# Fitting a helical minibinder to a SnoaL-like domain

The site on this SnoaL-like domain-containing protein from leotiomyceta poses a problem of mixed chemistry. Methionine, leucine and tyrosine side chains lie among acids, amides and backbone carbonyls, so a binder must cover nonpolar surface without stranding polar groups. The binder here is a miniprotein of 83 residues in three helices.

Target sequence: MDLRKFYFNYISAINTSTDLTTDLRPYVKEGLIHSHDDKTPMSVDAFVQMIRQSQKDLPGLHFGIDMLVVENDSAKEDTGNIASRIRLSYEPSPGSTQVFFEHCMYHVEEGKIARVWSVLDGAGQKWLEEHYGDKP

Starting binder: SRTEEERSEAIYELARLIFILKALLVLVIENGDEEAERQMYAVLRRARRLIKRAHKDKLISDEEARHYRRRLRSIARRLRASQ

Predicted structure:
């Protein structure tokens, strides 16, 4: 499979979809493993809800692919790895643009994302801590 | 420093777990999603263990630990009220 085209289409679906559950189902495996808990599988609905929550919290959120590396498994069909640097942009107020970078790694099995690892840059981590860490 | 990095990692992970809990809570409240409910209990347990470990290792203060525990209790209360 063409992992670069697959990933571009996946990111495009995130940026343009009005029905993320339907539009992301071809790209994400049921029971995928999120990066911070190797033991807790996540439903497609839960994964989609994390994206919807981000879109709600970050007005105008857009995912730009800044850097992309792919590696097909030579022994397994529709299997491989993807590493990306994502430019997350949003408008906290009209005319203002803020940017975070996120480094993401994915394992693809049977033509779908089966594992995700990700980490925000320093600005993104600070934003998350302020909005969800409830810092004084 | 190494301790500063460990603290930053713990705080970031706590923020991520709280984000996940709030996203899952929407699924529980709006859809009655039983799988999301089960995942919330697992994530709450993990977050509580992280607070305990970070506090024991002096990566967060007594005040910070109480604050995070209050935050998790508030989320848990909303989950129970949705049932």
């Amino acid at each position: 499979m063409d992992l670069r085209k697959f990933y571009f289409n996946y990111i495009s679906a995130i940026n343009t979809s009005t029905d993320l559950t339907t539009d992301l189902r071809p790209y994400v495996k049921e029971g995928l493993i999120h990066s911070h808990d190797d033991k807790t599988p996540m439903s497609v609905d839960a994964f989609v809800q994390m994206i919807r929550q981000s879109q709600k919290d970050l007005p105008g959120l857009h995912f730009g692919i800044d850097m992309l590396v792919v590696e097909n498994d030579s022994a397994k069909e529709d299997t491989g790895n993807i590493a990306s640097r994502i430019r997350l942009s949003y408008e906290p107020s009209p005319g203002s643009t803020q940017v975070f970078f996120e480094h993401c790694m994915y394992h693809v099995e049977e033509g779908k994302i089966a594992r995700v690892w990700s980490v925000l840059d320093g600005a993104g981590q600070k934003w998350l801590e302020e909005h969800y860490g409830d810092k004084p | 420093s190494r301790t500063e990095e460990e603290r930053s990692e713990a705080i970031y992970e706590l923020a991520r777990l709280i984000f996940i809990l709030k996203a899952l809570l929407v699924l529980v409240i709006e859809n009655g999603d039983e799988e999301a409910e089960r995942q919330m209990y697992a994530v709450l347990r993990r977050a509580r263990r992280l607070i305990k470990r970070a506090h024991k290792d002096k990566l967060i203060s007594d005040e910070e630990a109480r604050h995070y525990r209050r935050r998790l209790r508030s989320i848990a209360r909303r989950l129970r009220a949705s049932q």

All structures and outcomes below are computed, and no affinity has been measured. Each step alters the running best and is compared with it. Swapped residues always belong to the binder, and the residues they contact belong to the target.

## The first helix and the target's C-terminal end

Step 1 combines Tyr12→Met and Arg71→Glu. In the first helix, Tyr12 lies against Val119, Gln125 and Leu128 and hydrogen-bonds to the backbone of Leu120; in the third, Arg71 bonds to the backbone of Tyr132. Predicted affinity is far lower, and no reliable complex emerges. Methionine lacks the ring and hydroxyl, and glutamate cannot donate a hydrogen bond to a carbonyl, so either swap could be responsible.

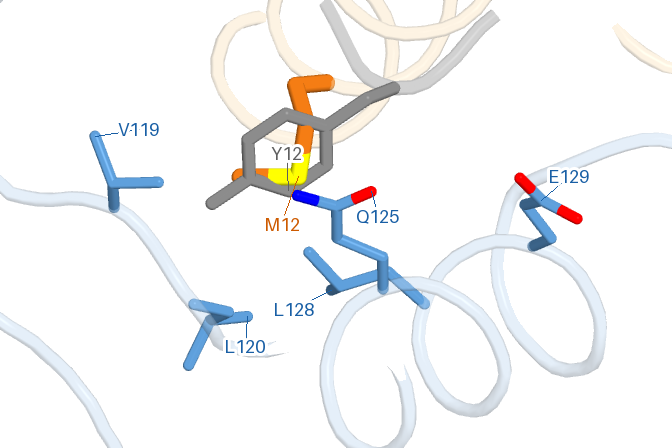
Tyr12→Met near Val119, Leu120, Gln125 and Leu128, with the old side chain gray, the new one orange and target residues blue. Dashes in these pictures mark polar contacts in a single prediction; the text counts only contacts that most of the models share.

Step 2 pairs Gln39→Met with Arg71→Tyr. Gln39, in the second helix, hydrogen-bonds to the backbone of Pro41, and Arg71 to that of Tyr132. The pair is predicted to impair binding severely, leaving the binder's placement uncertain. Both swaps remove a flexible polar side chain, and their effects cannot be separated.

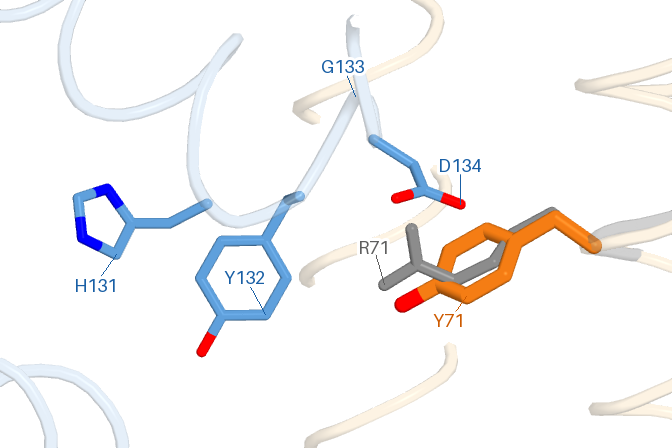
Arg71→Tyr, laid onto the earlier pose, beside target residues His131 to Asp134.

Step 3 makes Ile11→Lys, where the isoleucine rests against Glu129. This is predicted to boost binding and enters the running best. Lysine keeps the contact, and the binder's Arg71 now also leans on Tyr132. A positive charge probably suits the acidic neighbour, although no salt bridge appears.

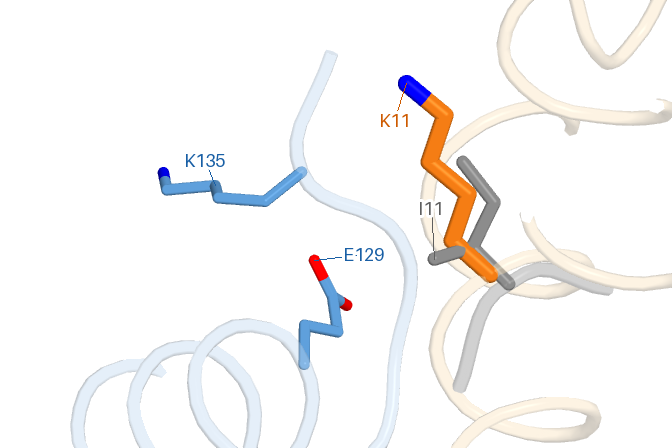
Ile11→Lys with the target's Glu129 and Lys135.

Step 4 brings Glu63→Gln and Tyr68→Arg to the third helix. Glu63 has no lasting partner, while Tyr68 covers Gly133 and Asp134. Predicted affinity hardly moves, and neither swap is kept. Arg68 retains those contacts and forms a salt bridge with Glu129, but the binder's Ala15 loses Glu129 and its Phe19 loses Leu128, which may cancel the gain.

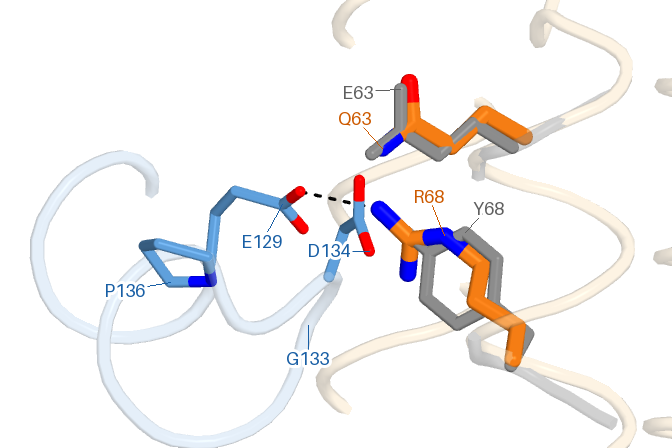
Tyr68→Arg and Glu63→Gln, with the target's Glu129, Gly133, Asp134 and Pro136.

In step 5, Arg16→Thr replaces a first-helix residue that lies along Leu128 and hydrogen-bonds to the backbone of Ser118. The swap is predicted to diminish binding. Threonine only grazes Leu128 and seems too short to do either job.

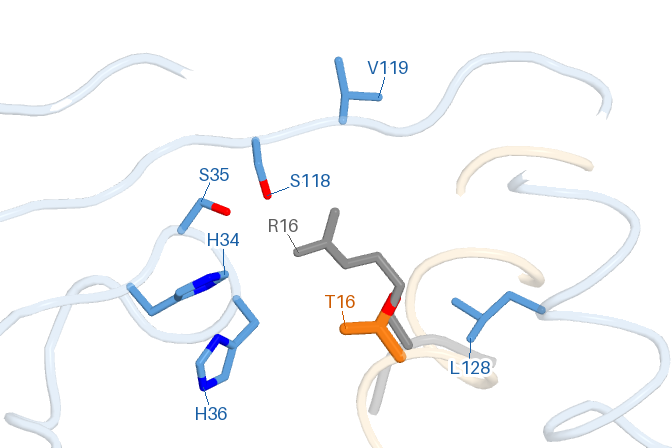
Arg16→Thr among the target's His34, Ser35, His36, Ser118 and Leu128.

Step 6 joins Glu35→Asn and Arg71→Lys. Glu35, in the second helix, brushes Pro41 and Ser43; Arg71 rests on Tyr132 and bonds to the backbone there and at Gly133. Predicted affinity is higher, and both swaps are carried forward. Asn35 has no regular partner, Lys71 bonds to the backbone of Lys135, and the binder's His67 gains backbone bonds to Gly133 and Asp134. The binder's Glu64 also ceases to crowd the like-charged Asp134. This rearrangement may explain the gain, but neither swap is tested alone.

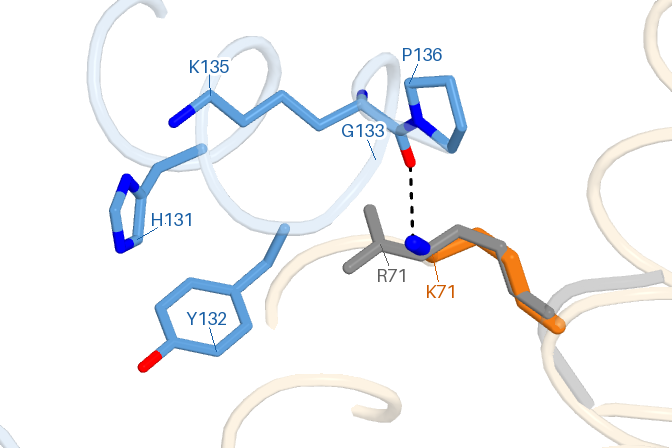
Arg71→Lys beside the target's Tyr132, Gly133, Lys135 and Pro136.

## Along the first helix and its surroundings

Step 7 tries Arg16→Phe with Asp33→Thr. Arg16 now hydrogen-bonds to Ser35 while touching Leu128, and Asp33, in a loop, sits near the like-charged Asp45. Together they are predicted to diminish binding sharply, with no dependable docking. Phenylalanine cannot replace the hydrogen bond, but the loop swap could equally be at fault.

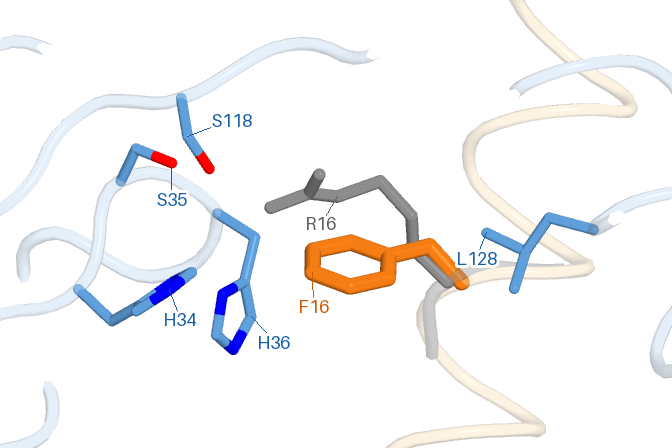
Arg16→Phe, laid onto the earlier pose, near the target's His34, Ser35, His36 and Leu128.

Step 8 combines Arg16→Tyr with Arg46→Ser. Arg16 contacts Ser35 and Leu128, while Arg46, in the second helix, just reaches Asp37. Predicted binding is essentially unchanged, so the running best stands. Tyr16 spreads over His34, His36, Met50 and Leu128, and Ser46 hydrogen-bonds to Asp37. A large side chain with a polar tip appears acceptable at position 16, at least in this pairing.

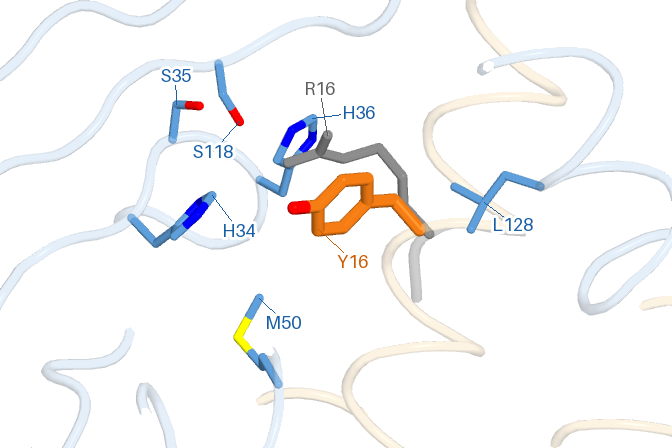
Arg16→Tyr with the target's His34, His36, Met50 and Leu128.

Step 9, Ala15→Tyr, enlarges a residue tucked against Leu128 and Glu129. It is predicted to impair binding. The ring additionally reaches Gly133, but the binder loses the contacts of Phe19 with Leu128, His67 with Asp134 and Tyr68 with Gly133. The bulk probably pushes these neighbours away from the target.

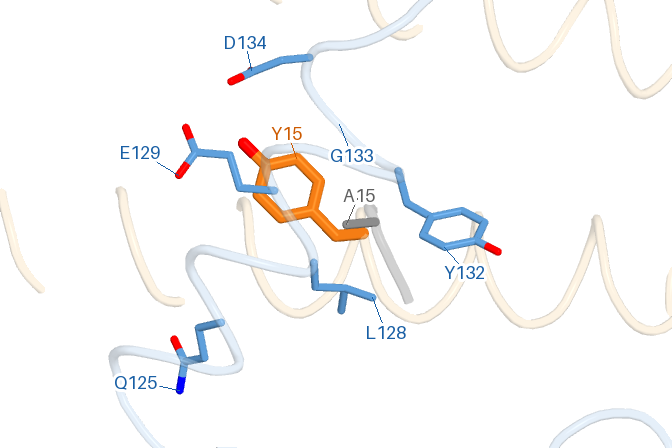
Ala15→Tyr against the target's Leu128, Glu129, Tyr132 and Gly133.

Step 10 makes Phe19→Leu and Leu27→Met. Phe19 spans Met50, Gln53, Leu128 and Tyr132, and Leu27 sits on Asp45, Ala46 and Gln49. Predicted affinity is much lower. Leu19 gives up Met50 and Leu128; Met27 keeps the old partners, but the binder's Ala23 loses Gln53 and its Leu24 loses Ala46. Leucine may be too small to bridge the target's helices, though the methionine may also contribute.

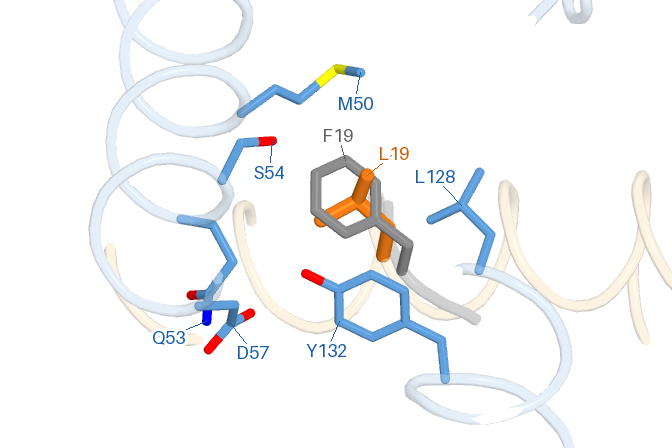
Phe19→Leu amid the target's Met50, Gln53, Leu128 and Tyr132.

Step 11, Glu13→Asn, alters a residue that only skims His36. Predicted affinity stays level, and the swap is dropped. Asparagine makes no persistent contact, suggesting that this position is peripheral.

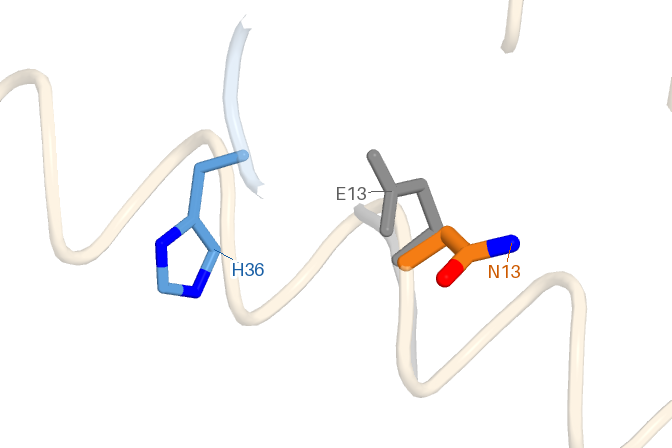
Glu13→Asn near the target's His36.

Step 12 introduces Ile20→Thr, where isoleucine makes glancing contact with Met50. No appreciable change in binding is predicted, and isoleucine stays. Threonine is equally distant, and a new backbone hydrogen bond from the binder's Ala23 to Gln49 brings no evident benefit.

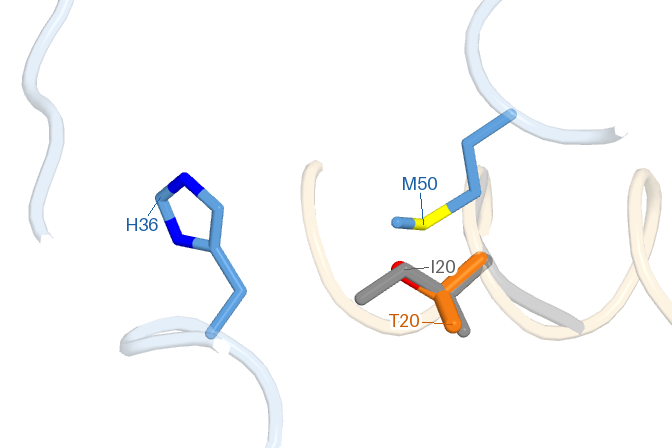
Ile20→Thr with the target's His36 and Met50.

Step 13 couples Ile20→Leu with Leu27→Met, at the marginal Met50 contact and the Asp45, Ala46 and Gln49 patch respectively. The combination is predicted to impair binding greatly. Leu20 settles onto Met50 and Met27 keeps its patch, yet the binder's Ala23 and Leu24 again lose their contacts with Gln53 and Ala46, and its Gln39 loses Pro41. The shared pattern with step 10 casts suspicion on Met27, without isolating it.

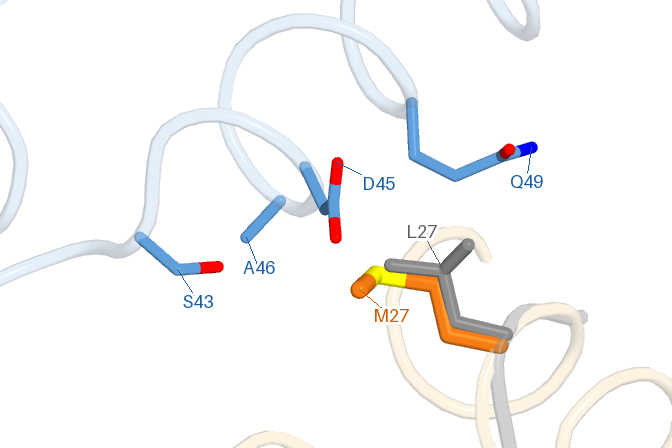
Leu27→Met beside the target's Ser43, Asp45, Ala46 and Gln49.

Step 14 makes Ile20→Met and Lys22→Ala. Ile20 still scarcely meets Met50, and Lys22 lies against Tyr132. The pair is predicted to improve binding and joins the running best. Met20 rests properly on Met50 and Ala22 still touches Tyr132, while the binder's Gln39 loses its bond to Pro41. Better nonpolar contact or the removal of a lysine beside the ring could each help, so the credit stays with the pair.

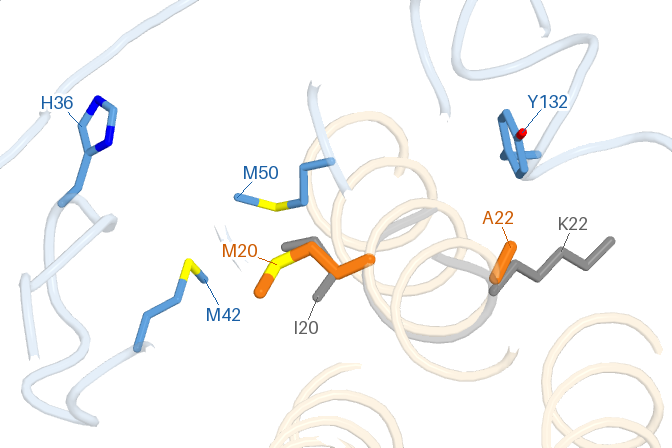
Ile20→Met and Lys22→Ala, with the target's His36, Met42, Met50 and Tyr132.

## The target loop facing the second helix

Step 15 combines Leu17→Lys and Arg46→Glu. Leu17, in the first helix, has no stable target contact; Arg46 now hydrogen-bonds to Ser35 and forms a salt bridge with Asp38. Predicted affinity is lower. Lys17 merely brushes His36, and Glu46 loses both partners. Since serine was tolerated in step 8, a negative charge facing this acidic loop is a plausible cause, though the lysine cannot be excluded.

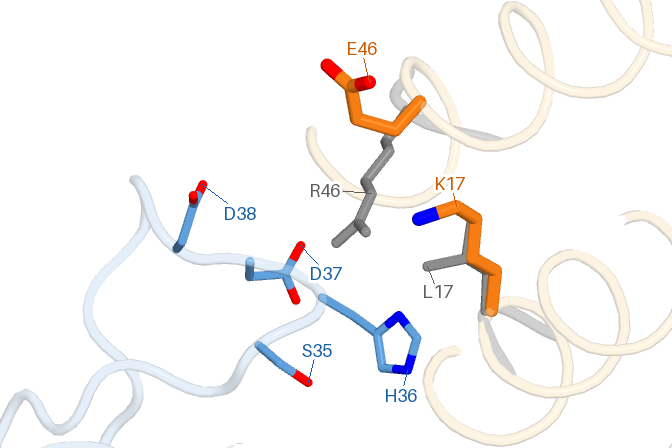
Arg46→Glu and Leu17→Lys, with target residues Ser35 to Asp38.

Step 16 pairs Gln39→Leu with Leu44→Tyr in the second helix. Gln39 now leans on Met42, while Leu44 makes no consistent target contact. Predicted affinity falls steeply, and no trustworthy arrangement of the chains is found. Either the lost amide or the added bulk might be responsible.

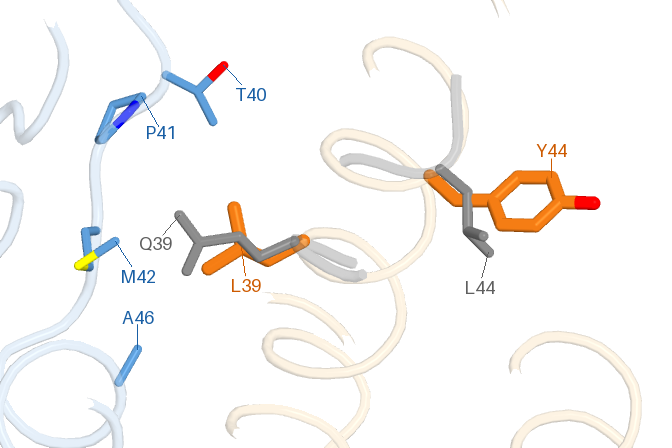
Gln39→Leu and Leu44→Tyr, laid onto the earlier pose, with the target's Thr40, Pro41, Met42 and Ala46.

Step 17 makes Gln39→Leu alone, at the same Met42 contact. This is predicted to diminish binding drastically, again without a reliable complex, so the swap suffices to account for step 16. With methionine also faring badly in step 2's pair, the position may need a polar side chain. The contacts do not show why, since the Pro41 hydrogen bond is already gone.

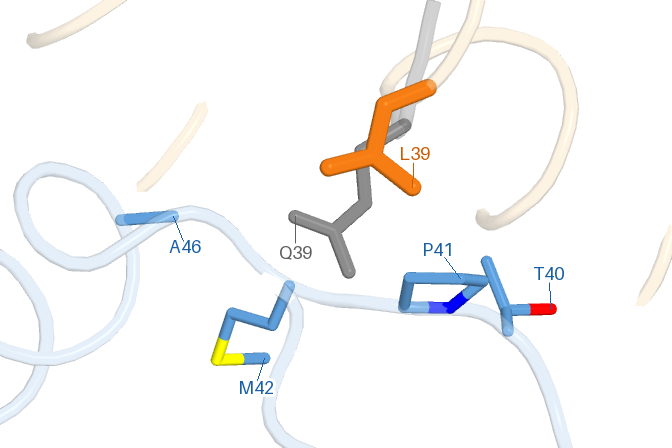
Gln39→Leu, laid onto the earlier pose, near the target's Thr40, Pro41, Met42 and Ala46.

## What the target wants

The best design overall comes from step 14 and carries Ile11→Lys, Ile20→Met, Lys22→Ala, Glu35→Asn and Arg71→Lys. Its interface is modelled with confidence, and its predicted affinity is far higher than that of the start.

Final binder: SRTEEERSEAKYELARLIFMLAALLVLVIENGDENAERQMYAVLRRARRLIKRAHKDKLISDEEARHYRRKLRSIARRLRASQ

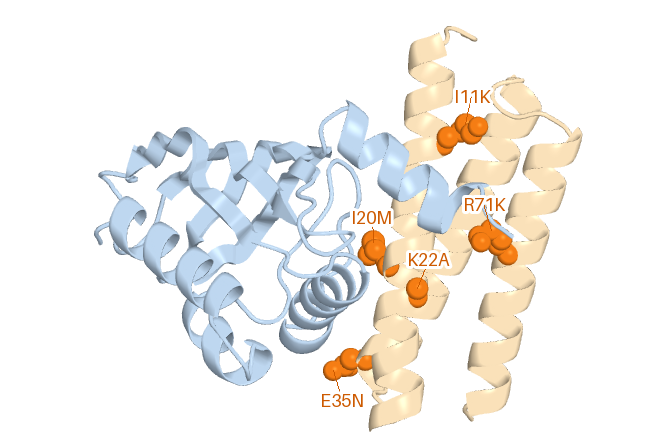
The whole final complex, with the target pale blue, the binder pale orange and side chains that differ from the start as orange spheres.

The predictions favor a first helix that carries most of the interface, with Tyr12 at the target's Val119 and Leu120, a small Ala15 against Leu128, and Phe19 bridging Met50 and Tyr132. Position 16 suits a long side chain with a polar end. Met20 paired with Ala22 is favored, as is retaining Leu27 over the target's Ala46. The evidence for positions 12, 19 and 27 comes only from paired swaps.

Around this core, the predictions favor the binder's Lys11 near the target's Glu129, its Gln39 beside Met42, and hydrogen-bond donors such as His67 and Lys71 facing the target's C-terminal backbone. They argue against bulk at position 15, a short side chain at 16 and leucine at 39, and more tentatively against methionine at 27, glutamate at 46, and glutamate or tyrosine at 71.